Target, ferrous iron transport protein A from Bacillota (possibly one domain of it): MGRLRKRKGNAVAAEHKSLADSHVGDRGQISGFSTYEPKKIRKLMSLGIYPGLLIRLLQVFPAYVFQVGFTQFAVDREIAQEIQVTLTADRP
Starting binder, a nanobody numbered straight along the chain: QVQLQESGGGLVQAGGSLRLSCAASGRTSSIGVMGWFRQAPGKEREFVAAVIWSSGLTYYADSVKGRFTISRDNAKNTVFLQMNSLKPEDTAVYYCAGEDVDIIRLGAGLYEYWGKGTQVTVSS

This is the structural model for those sequences.
């Protein structure tokens, strides 16, 4: 499916990507998970990682560190690739 | 069902070293993360260090970086915490914790598996 075309000007349309493809400082909302394993999805949600919640990427090396609400998590790239996000902040 | 057993705690002078061990038994094939928390008297339980089992990725609290090293022995389902340059503020009960998913939660919370804890006391 195609993504929205970028319009001329200073504004950028909302970006849909995995957390692993985001940059430190990026903020957005969790839009979903790319895994199909119901057990893994339930576990993510039990840890407080839900679609619709705000997420901020804090670090990418040596671990992906991100914040949801008041809780921080550290994961490898595989898990970060499974968290889908819609970026909402202006990027400099 | 997984059981975790800590060992290696004790009394040590500041500047000294200790090595903690945590052996996992039971249905250990489901473990995705193992690590360490600590709790000092009157304080909340805090994250110390953890390792993602499949990848070997480690993560440390800022207060212990450069002094503590987490490692694992895959053959024995055991993690170790080598604690060097110990300070009186490291005095705490150290708890081993485990989680079935490959996600390290940095705040205190409900990990699925906990050991009973081992006391570490660092005297000046």
């Amino acid at each position: 499916m195609g993504r929205l075309r970028k319009r001329k000007g200073n504004a950028v349309a909302a970006e849909h990507k995995s957390l692993a493809d985001s940059h430190v400082g990026d903020r957005g909302q969790i839009s979903g998970f790319s895994t199909y394993e119901p057990k893994k999805i339930r576990k993510l949600m039990s840890l407080g990682i839900y679609p619709g919640l705000l997420i901020r990427l804090l670090q990418v090396f040596p671990a992906y560190v991100f914040q949801v609400g008041f809780t921080q998590f550290a994961v490898d790239r595989e898990i970060a690739q499974e968290i889908q996000v819609t970026l909402t902040a202006d990027r400099p | 069902q997984v059981q975790l057993q800590e060992s290696g705690g004790g009394l040590v002078q500041a500047g000294g070293s200790l090595r903690l061990s945590c052996a996992a038994s039971g249905r250990t094939s489901s473990i995705g993360v193992m690590g360490w928390f600590r709790q000092a008297p009157g304080k909340e339980r805090e994250f110390v260090a953890a390792v993602i089992w499949s990848s070997g990725l480690t993560y440390y609290a800022d207060s212990v970086k450069g002094r503590f090293t987490i490692s694992r022995d895959n053959a024995k389902n055991t993690v170790f915490l080598q604690m060097n340059s110990l300070k009186p503020e490291d005095t705490a009960v150290y708890y081993c914790a485990g989680e079935d998913v490959d996600i390290i939660r940095l705040g205190a919370g409900l990990y699925e598996y906990w050991g009973k804890g081992t006391q570490v006391t660092v005297s000046s």

Every structure and every binding outcome below is computed, and nothing has been confirmed at the bench.

**Round 1: I52L + E99Y**

This round combines I52L in CDR2 with E99Y in CDR3, and the pair is predicted to weaken binding severely. In the template, Ile52 rests against Val75 and Asp76 of the target, while Glu99 forms a salt bridge with the target's Lys43. The double mutant has no reliable predicted pose, so its new contacts can't be read. Tyrosine can't supply the negative charge that pairs with Lys43, which may contribute, but the two mutations aren't separated. The template stays as it is.

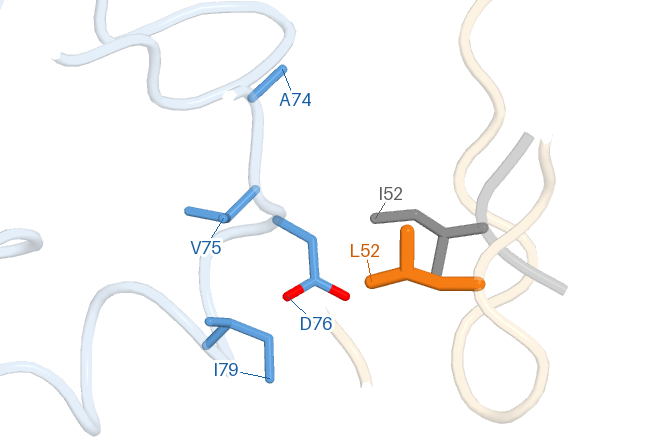
Close-up of I52L with target residues Ala74, Val75, Asp76 and Ile79 (old side chain gray, new one orange, target blue). Dashes in these pictures mark polar contacts in a single prediction; the text goes by what most predictions agree on, which may be fewer bonds.

**Round 2: Y59F**

Y59F, in CDR2, is expected to leave binding about where it was. Tyr59 sits against Val65 and Ala74 of the target; Phe59 keeps both and also touches Ala63. The only chemical difference is the lost hydroxyl, so that group probably matters little here. With no gain, the template is kept.

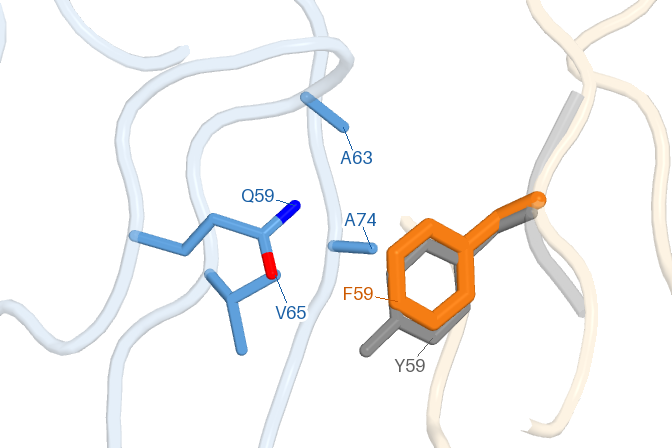
Close-up of Y59F with target residues Gln59, Ala63, Val65 and Ala74.

**Round 3: S55K + L57Q**

Two CDR2 mutations go in together, S55K and L57Q, and they are expected to hurt a great deal. Ser55 only grazes the target's Asp76, whereas Lys55 forms salt bridges with Asp76 and Glu78. Leu57 packs against Ala63 and Asp76; Gln57 keeps Ala63, and its side chain hydrogen-bonds to the backbone of Pro62. On paper that looks like a gain in contacts. One possible reason for the loss is that polar glutamine suits the greasy Ala63 less well than leucine does, though the pair can't be split. The template is unchanged.

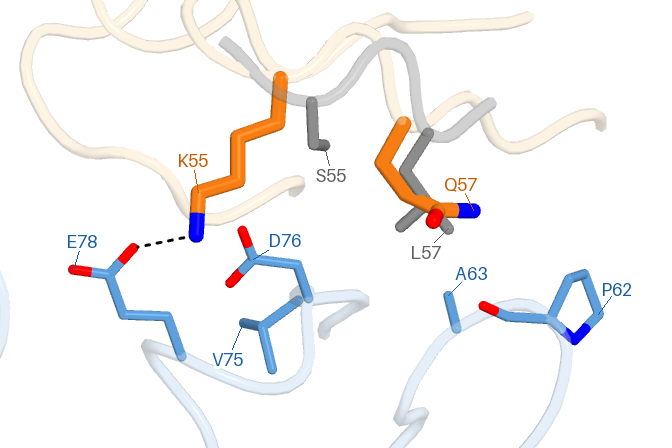
Close-up of L57Q and S55K with target residues Pro62, Ala63, Val75, Asp76 and Glu78.

**Round 4: Y59D + I103L**

Y59D in CDR2 joins I103L in CDR3, and predicted binding drops sharply. Ile103 is the template's most buried-looking contact, touching Leu44, Leu47, Phe73, Val75 and Ile79 of the target, while Tyr59 lies on Val65 and Ala74. No trustworthy pose comes back for the double mutant. A charged aspartate facing Val65 and Ala74 is a plausible problem, but I103L could share the blame. Neither mutation is carried forward.

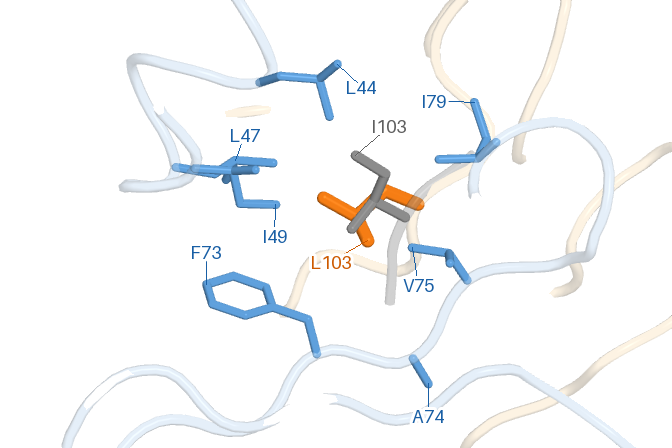
Close-up of I103L with target residues Leu44, Leu47, Ile49, Phe73, Ala74, Val75 and Ile79.

**Round 5: R105H**

R105H, a single CDR3 mutation, is predicted to weaken binding. Arg105 packs on Thr71 and Phe73 of the target. His105 keeps Phe73 but exchanges Thr71 for Leu47, while the binder's Leu110 gains Leu47 and its Leu106 loses Phe73. Contacts are both won and lost, so they don't clearly explain the result. Arg105 stays.

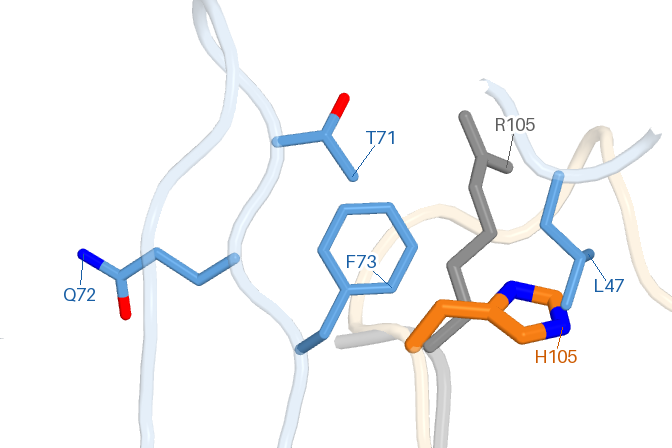
Close-up of R105H with target residues Leu47, Thr71, Gln72 and Phe73.

**Round 6: I104L**

I104L, in CDR3, is expected to hurt badly, and this time one mutation is responsible. Ile104 packs on the target's Ala74 and pairs with it backbone to backbone. Leucine is just as greasy and the same size, yet the predicted pose is no longer dependable. The likely issue is side-chain shape, since little else changes. The template keeps Ile104.

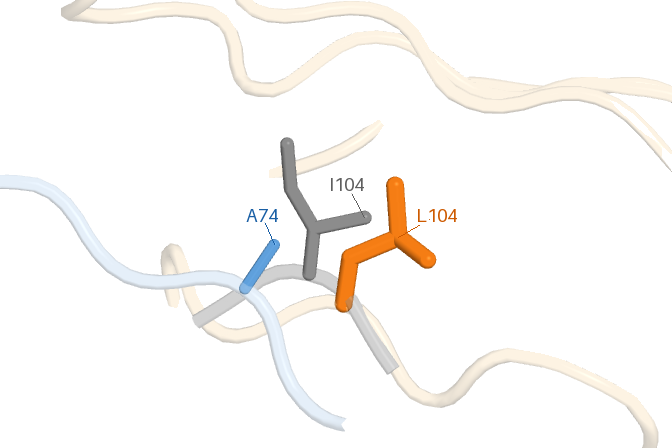
Close-up of I104L with target residue Ala74.

**Round 7: D102F**

D102F, next to the central CDR3 isoleucines, is predicted to weaken binding drastically. Asp102 packs on Ile79 of the target. With Phe102 the prediction no longer settles on a pose, so there are no new contacts to compare. Phenylalanine is much bulkier than aspartate, and that extra size may not fit here. Asp102 remains.

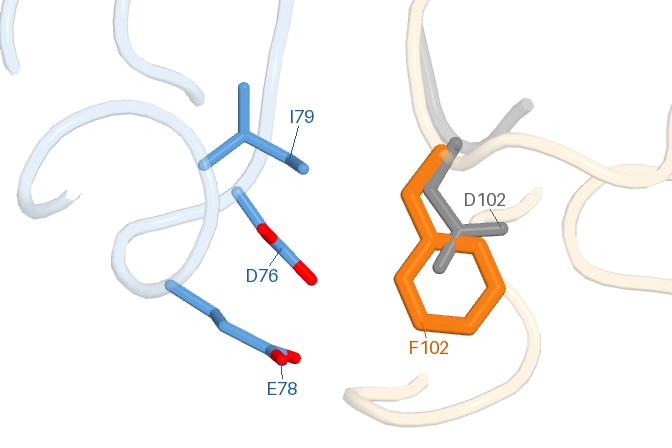
Close-up of D102F with target residues Asp76, Glu78 and Ile79.

**Round 8: Y59L + D102S**

Y59L in CDR2 and D102S in CDR3 are tried together, with a large predicted loss of binding. Leu59 is left with a faint touch on the target's Ala74, and Ser102 makes only light contact with Ala74, Val75, Asp76 and Ile79. Elsewhere, Glu112 loses its salt bridge with the target's Lys43 and Leu106 loses Phe73; Leu57 picks up Pro62. Both new side chains are smaller, which may loosen the fit, but the round can't say which one matters more. The template holds.

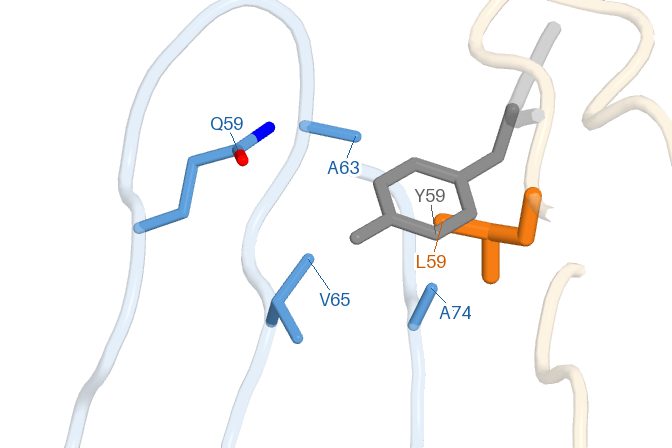
Close-up of Y59L with target residues Gln59, Ala63, Val65 and Ala74.

**Round 9: Y59T + R105Q**

Y59T in CDR2 plus R105Q in CDR3 is expected to make no real difference. Thr59 keeps Ala74 of the target and gives up Val65. Gln105 touches Leu47 and Phe73, the same pair His105 reached in round 5, yet this combination holds level. Contacts alone therefore don't explain why histidine fares worse. The aromatic ring at 59 looks dispensable, unless one mutation is masking the other. Neither is adopted.

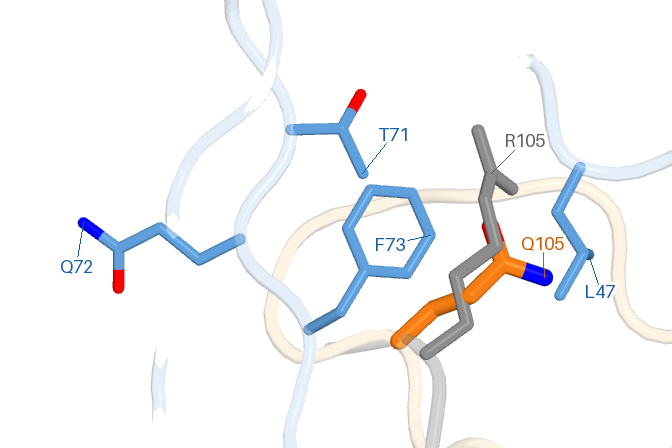
Close-up of R105Q with target residues Leu47, Thr71, Gln72 and Phe73.

**Round 10: E99Q + I104V**

Two CDR3 mutations, E99Q and I104V, are predicted to weaken binding severely when combined. Glu99 has its salt bridge with the target's Lys43, and Ile104 has its packing and backbone pairing at Ala74. The double mutant yields no confident placement. Glutamine is neutral and can't form the salt bridge, while valine is slightly smaller than isoleucine; either could contribute. The template is unchanged.

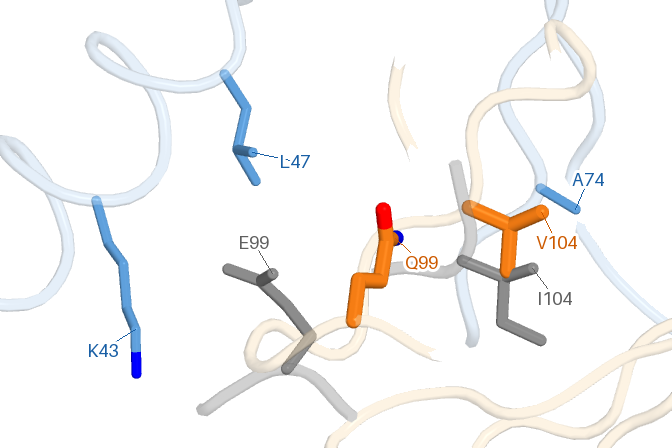
Close-up of I104V and E99Q with target residues Lys43, Leu47 and Ala74.

**Round 11: S54R + E112D**

S54R in CDR2 and E112D in CDR3 together are predicted to strengthen binding. Ser54 has no steady target contact, and Arg54 just reaches Glu78. Asp112 keeps the salt bridge Glu112 had with the target's Lys43. Arginine's positive charge near Glu78 may help, but credit can't be divided between the two. Both mutations enter the template.

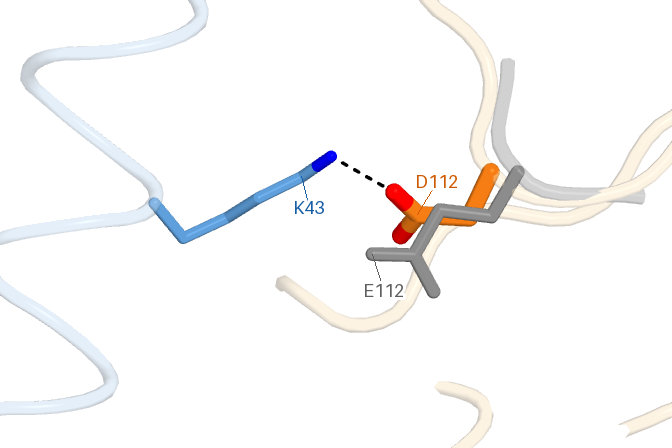
Close-up of E112D with target residue Lys43.

**Round 12: I104Y + L110W**

I104Y and L110W, both in CDR3, bring a steep predicted loss. Ile104 still packs on and pairs with the target's Ala74, whereas Leu110 has no steady target contact beforehand. The mutant's pose is not reliable. Two large aromatic rings add considerable bulk, which is a reasonable suspect, especially at 104, where even leucine fails. The template stays put.

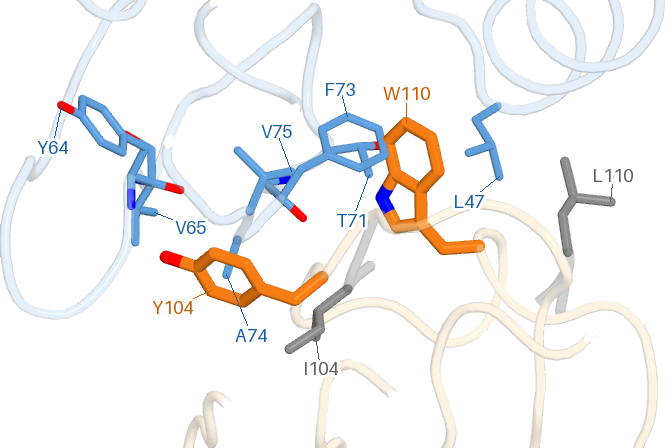
Close-up of I104Y and L110W, laid onto the earlier design's pose, with target residues Leu47, Tyr64, Val65, Thr71, Gln72, Phe73, Ala74 and Val75.

**Round 13: W53L + G107N**

W53L in CDR2 with G107N in CDR3 is expected to help. Residue 53 has no steady target contact before or after. Gly107 only brushes Gln72 of the target, while Asn107 packs on Thr71 and its side chain hydrogen-bonds to the backbone of Gln72. Leu57 also gains Val75. Asparagine's polar side chain offers bonding that glycine lacks, a likely source of the gain, though W53L isn't tested alone. Both mutations join the template.

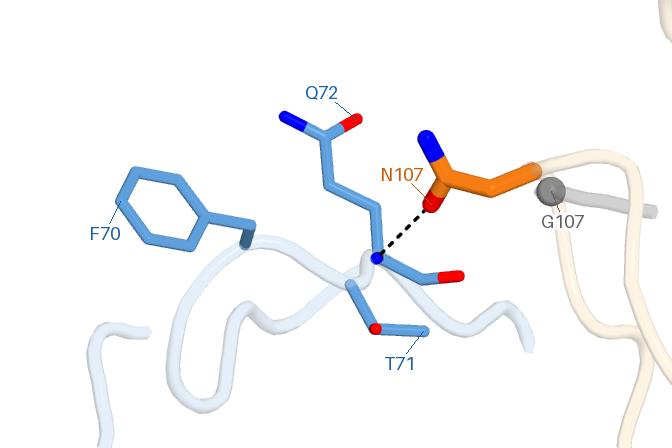
Close-up of G107N with target residues Phe70, Thr71 and Gln72.

**Round 14: L57R + N107Y**

L57R in CDR2 and N107Y in CDR3 are predicted to cost a great deal of binding. Leu57 now packs on Ala63, Val75 and Asp76 of the target, and Asn107 has its contacts at Thr71 and Gln72. No dependable pose emerges for the pair. A charged arginine is a poor match for Ala63 and Val75, which may be part of it, but N107Y is confounded with it. The template is kept.

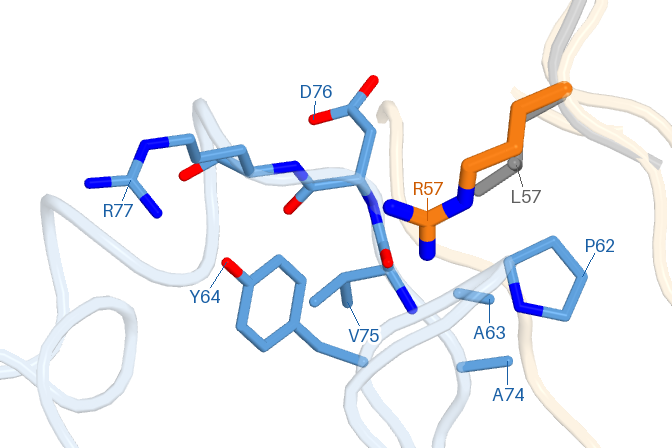
Close-up of L57R, laid onto the earlier design's pose, with target residues Pro62, Ala63, Tyr64, Ala74, Val75, Asp76 and Arg77.

**Round 15: N107T**

N107T, alone in CDR3, is predicted to bind about as well as the template. Thr107 has only light contact with Phe70 and Thr71 of the target, and the side-chain hydrogen bond to the Gln72 backbone is gone. That bond may therefore be worth less than it looks. Asn107 stays.

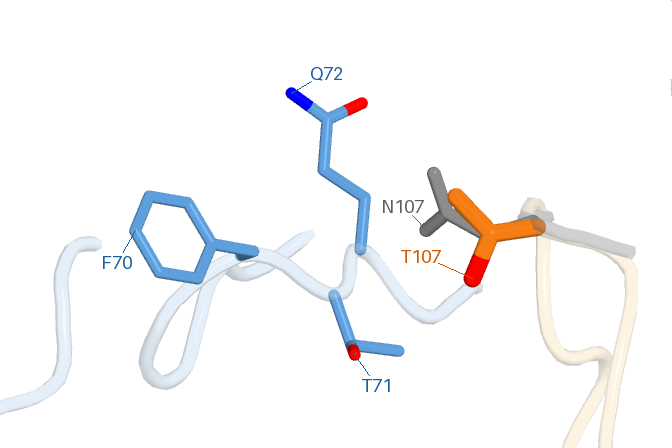
Close-up of N107T with target residues Phe70, Thr71 and Gln72.

**Round 16: V101I + L106G**

V101I and L106G, both in CDR3, are together expected to hurt. Ile101 reaches more of the target, adding Lys40 and Leu44 to Lys43. Gly106 keeps the backbone pairing with Gln72 but has no side chain to pack on Gln72 and Phe73. That missing bulk is a plausible cause, though other contacts shift too, including the loss of Ser55's hydrogen bond to Asp76. Neither mutation is kept.

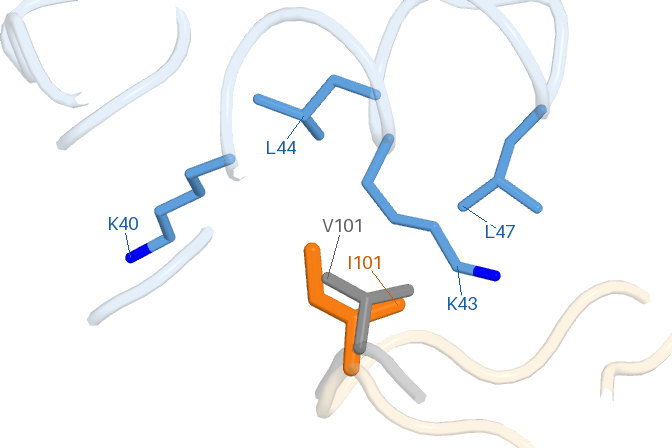
Close-up of V101I with target residues Lys40, Lys43, Leu44 and Leu47.

**Round 17: E99L**

E99L, a single CDR3 mutation, is predicted to strengthen binding. Glu99 gives up its salt bridge with the target's Lys43, and Leu99 packs on Leu47 instead. Leu110 also gains Leu47, and Arg105 gains a hydrogen bond to Thr71, while Ile103 lets go of Leu47. Greasy leucine probably suits Leu47, and Asp112 still pairs with Lys43. The mutation enters the template.

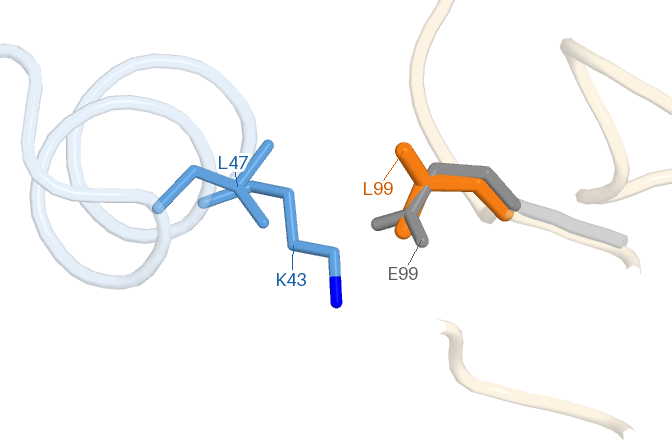
Close-up of E99L with target residues Lys43 and Leu47.

**Where it ends up**

The round 17 design is the best overall, predicted to bind far better than the start. It carries W53L, S54R, E99L, G107N and E112D.

Final binder: QVQLQESGGGLVQAGGSLRLSCAASGRTSSIGVMGWFRQAPGKEREFVAAVILRSGLTYYADSVKGRFTISRDNAKNTVFLQMNSLKPEDTAVYYCAGLDVDIIRLNAGLYDYWGKGTQVTVSS

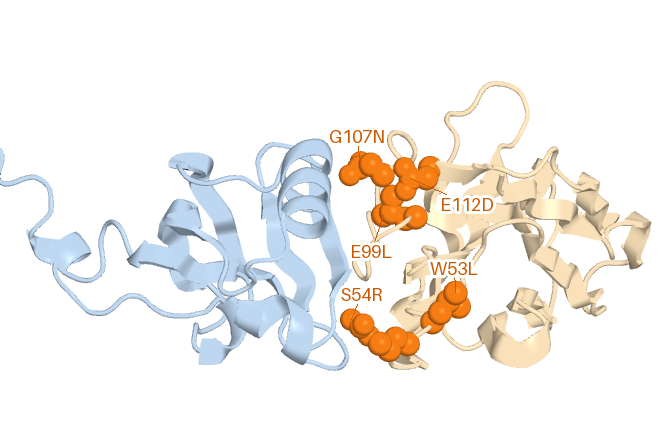
The whole final complex, target pale blue and binder pale orange, with side chains that differ from the start as orange spheres.

**What this target wants from a binder**

The predictions favor a greasy CDR3 core held against the target's exposed strand. Ile103 fills the space between Leu44, Phe73, Val75 and Ile79, and Ile104 sits on Ala74. Keep isoleucine at 104: leucine fails alone, and valine and tyrosine fail in combinations. At 103, leucine has only been tried beside Y59D, so that verdict is open. Leu106 is worth keeping for its packing, with the same caution about paired mutations.

Around that core, an acid at 112 answers Lys43, and with it in place, leucine at 99 is favored over glutamate. Position 107 accepts a small polar residue, asparagine or threonine. Position 102 should avoid phenylalanine, and 105 should avoid histidine. In CDR2, a greasy residue at 57 looks sensible, since both polar replacements fail, though always in company. Position 59 is forgiving: phenylalanine holds level, as does threonine alongside R105Q. What W53L and S54R contribute individually remains unknown.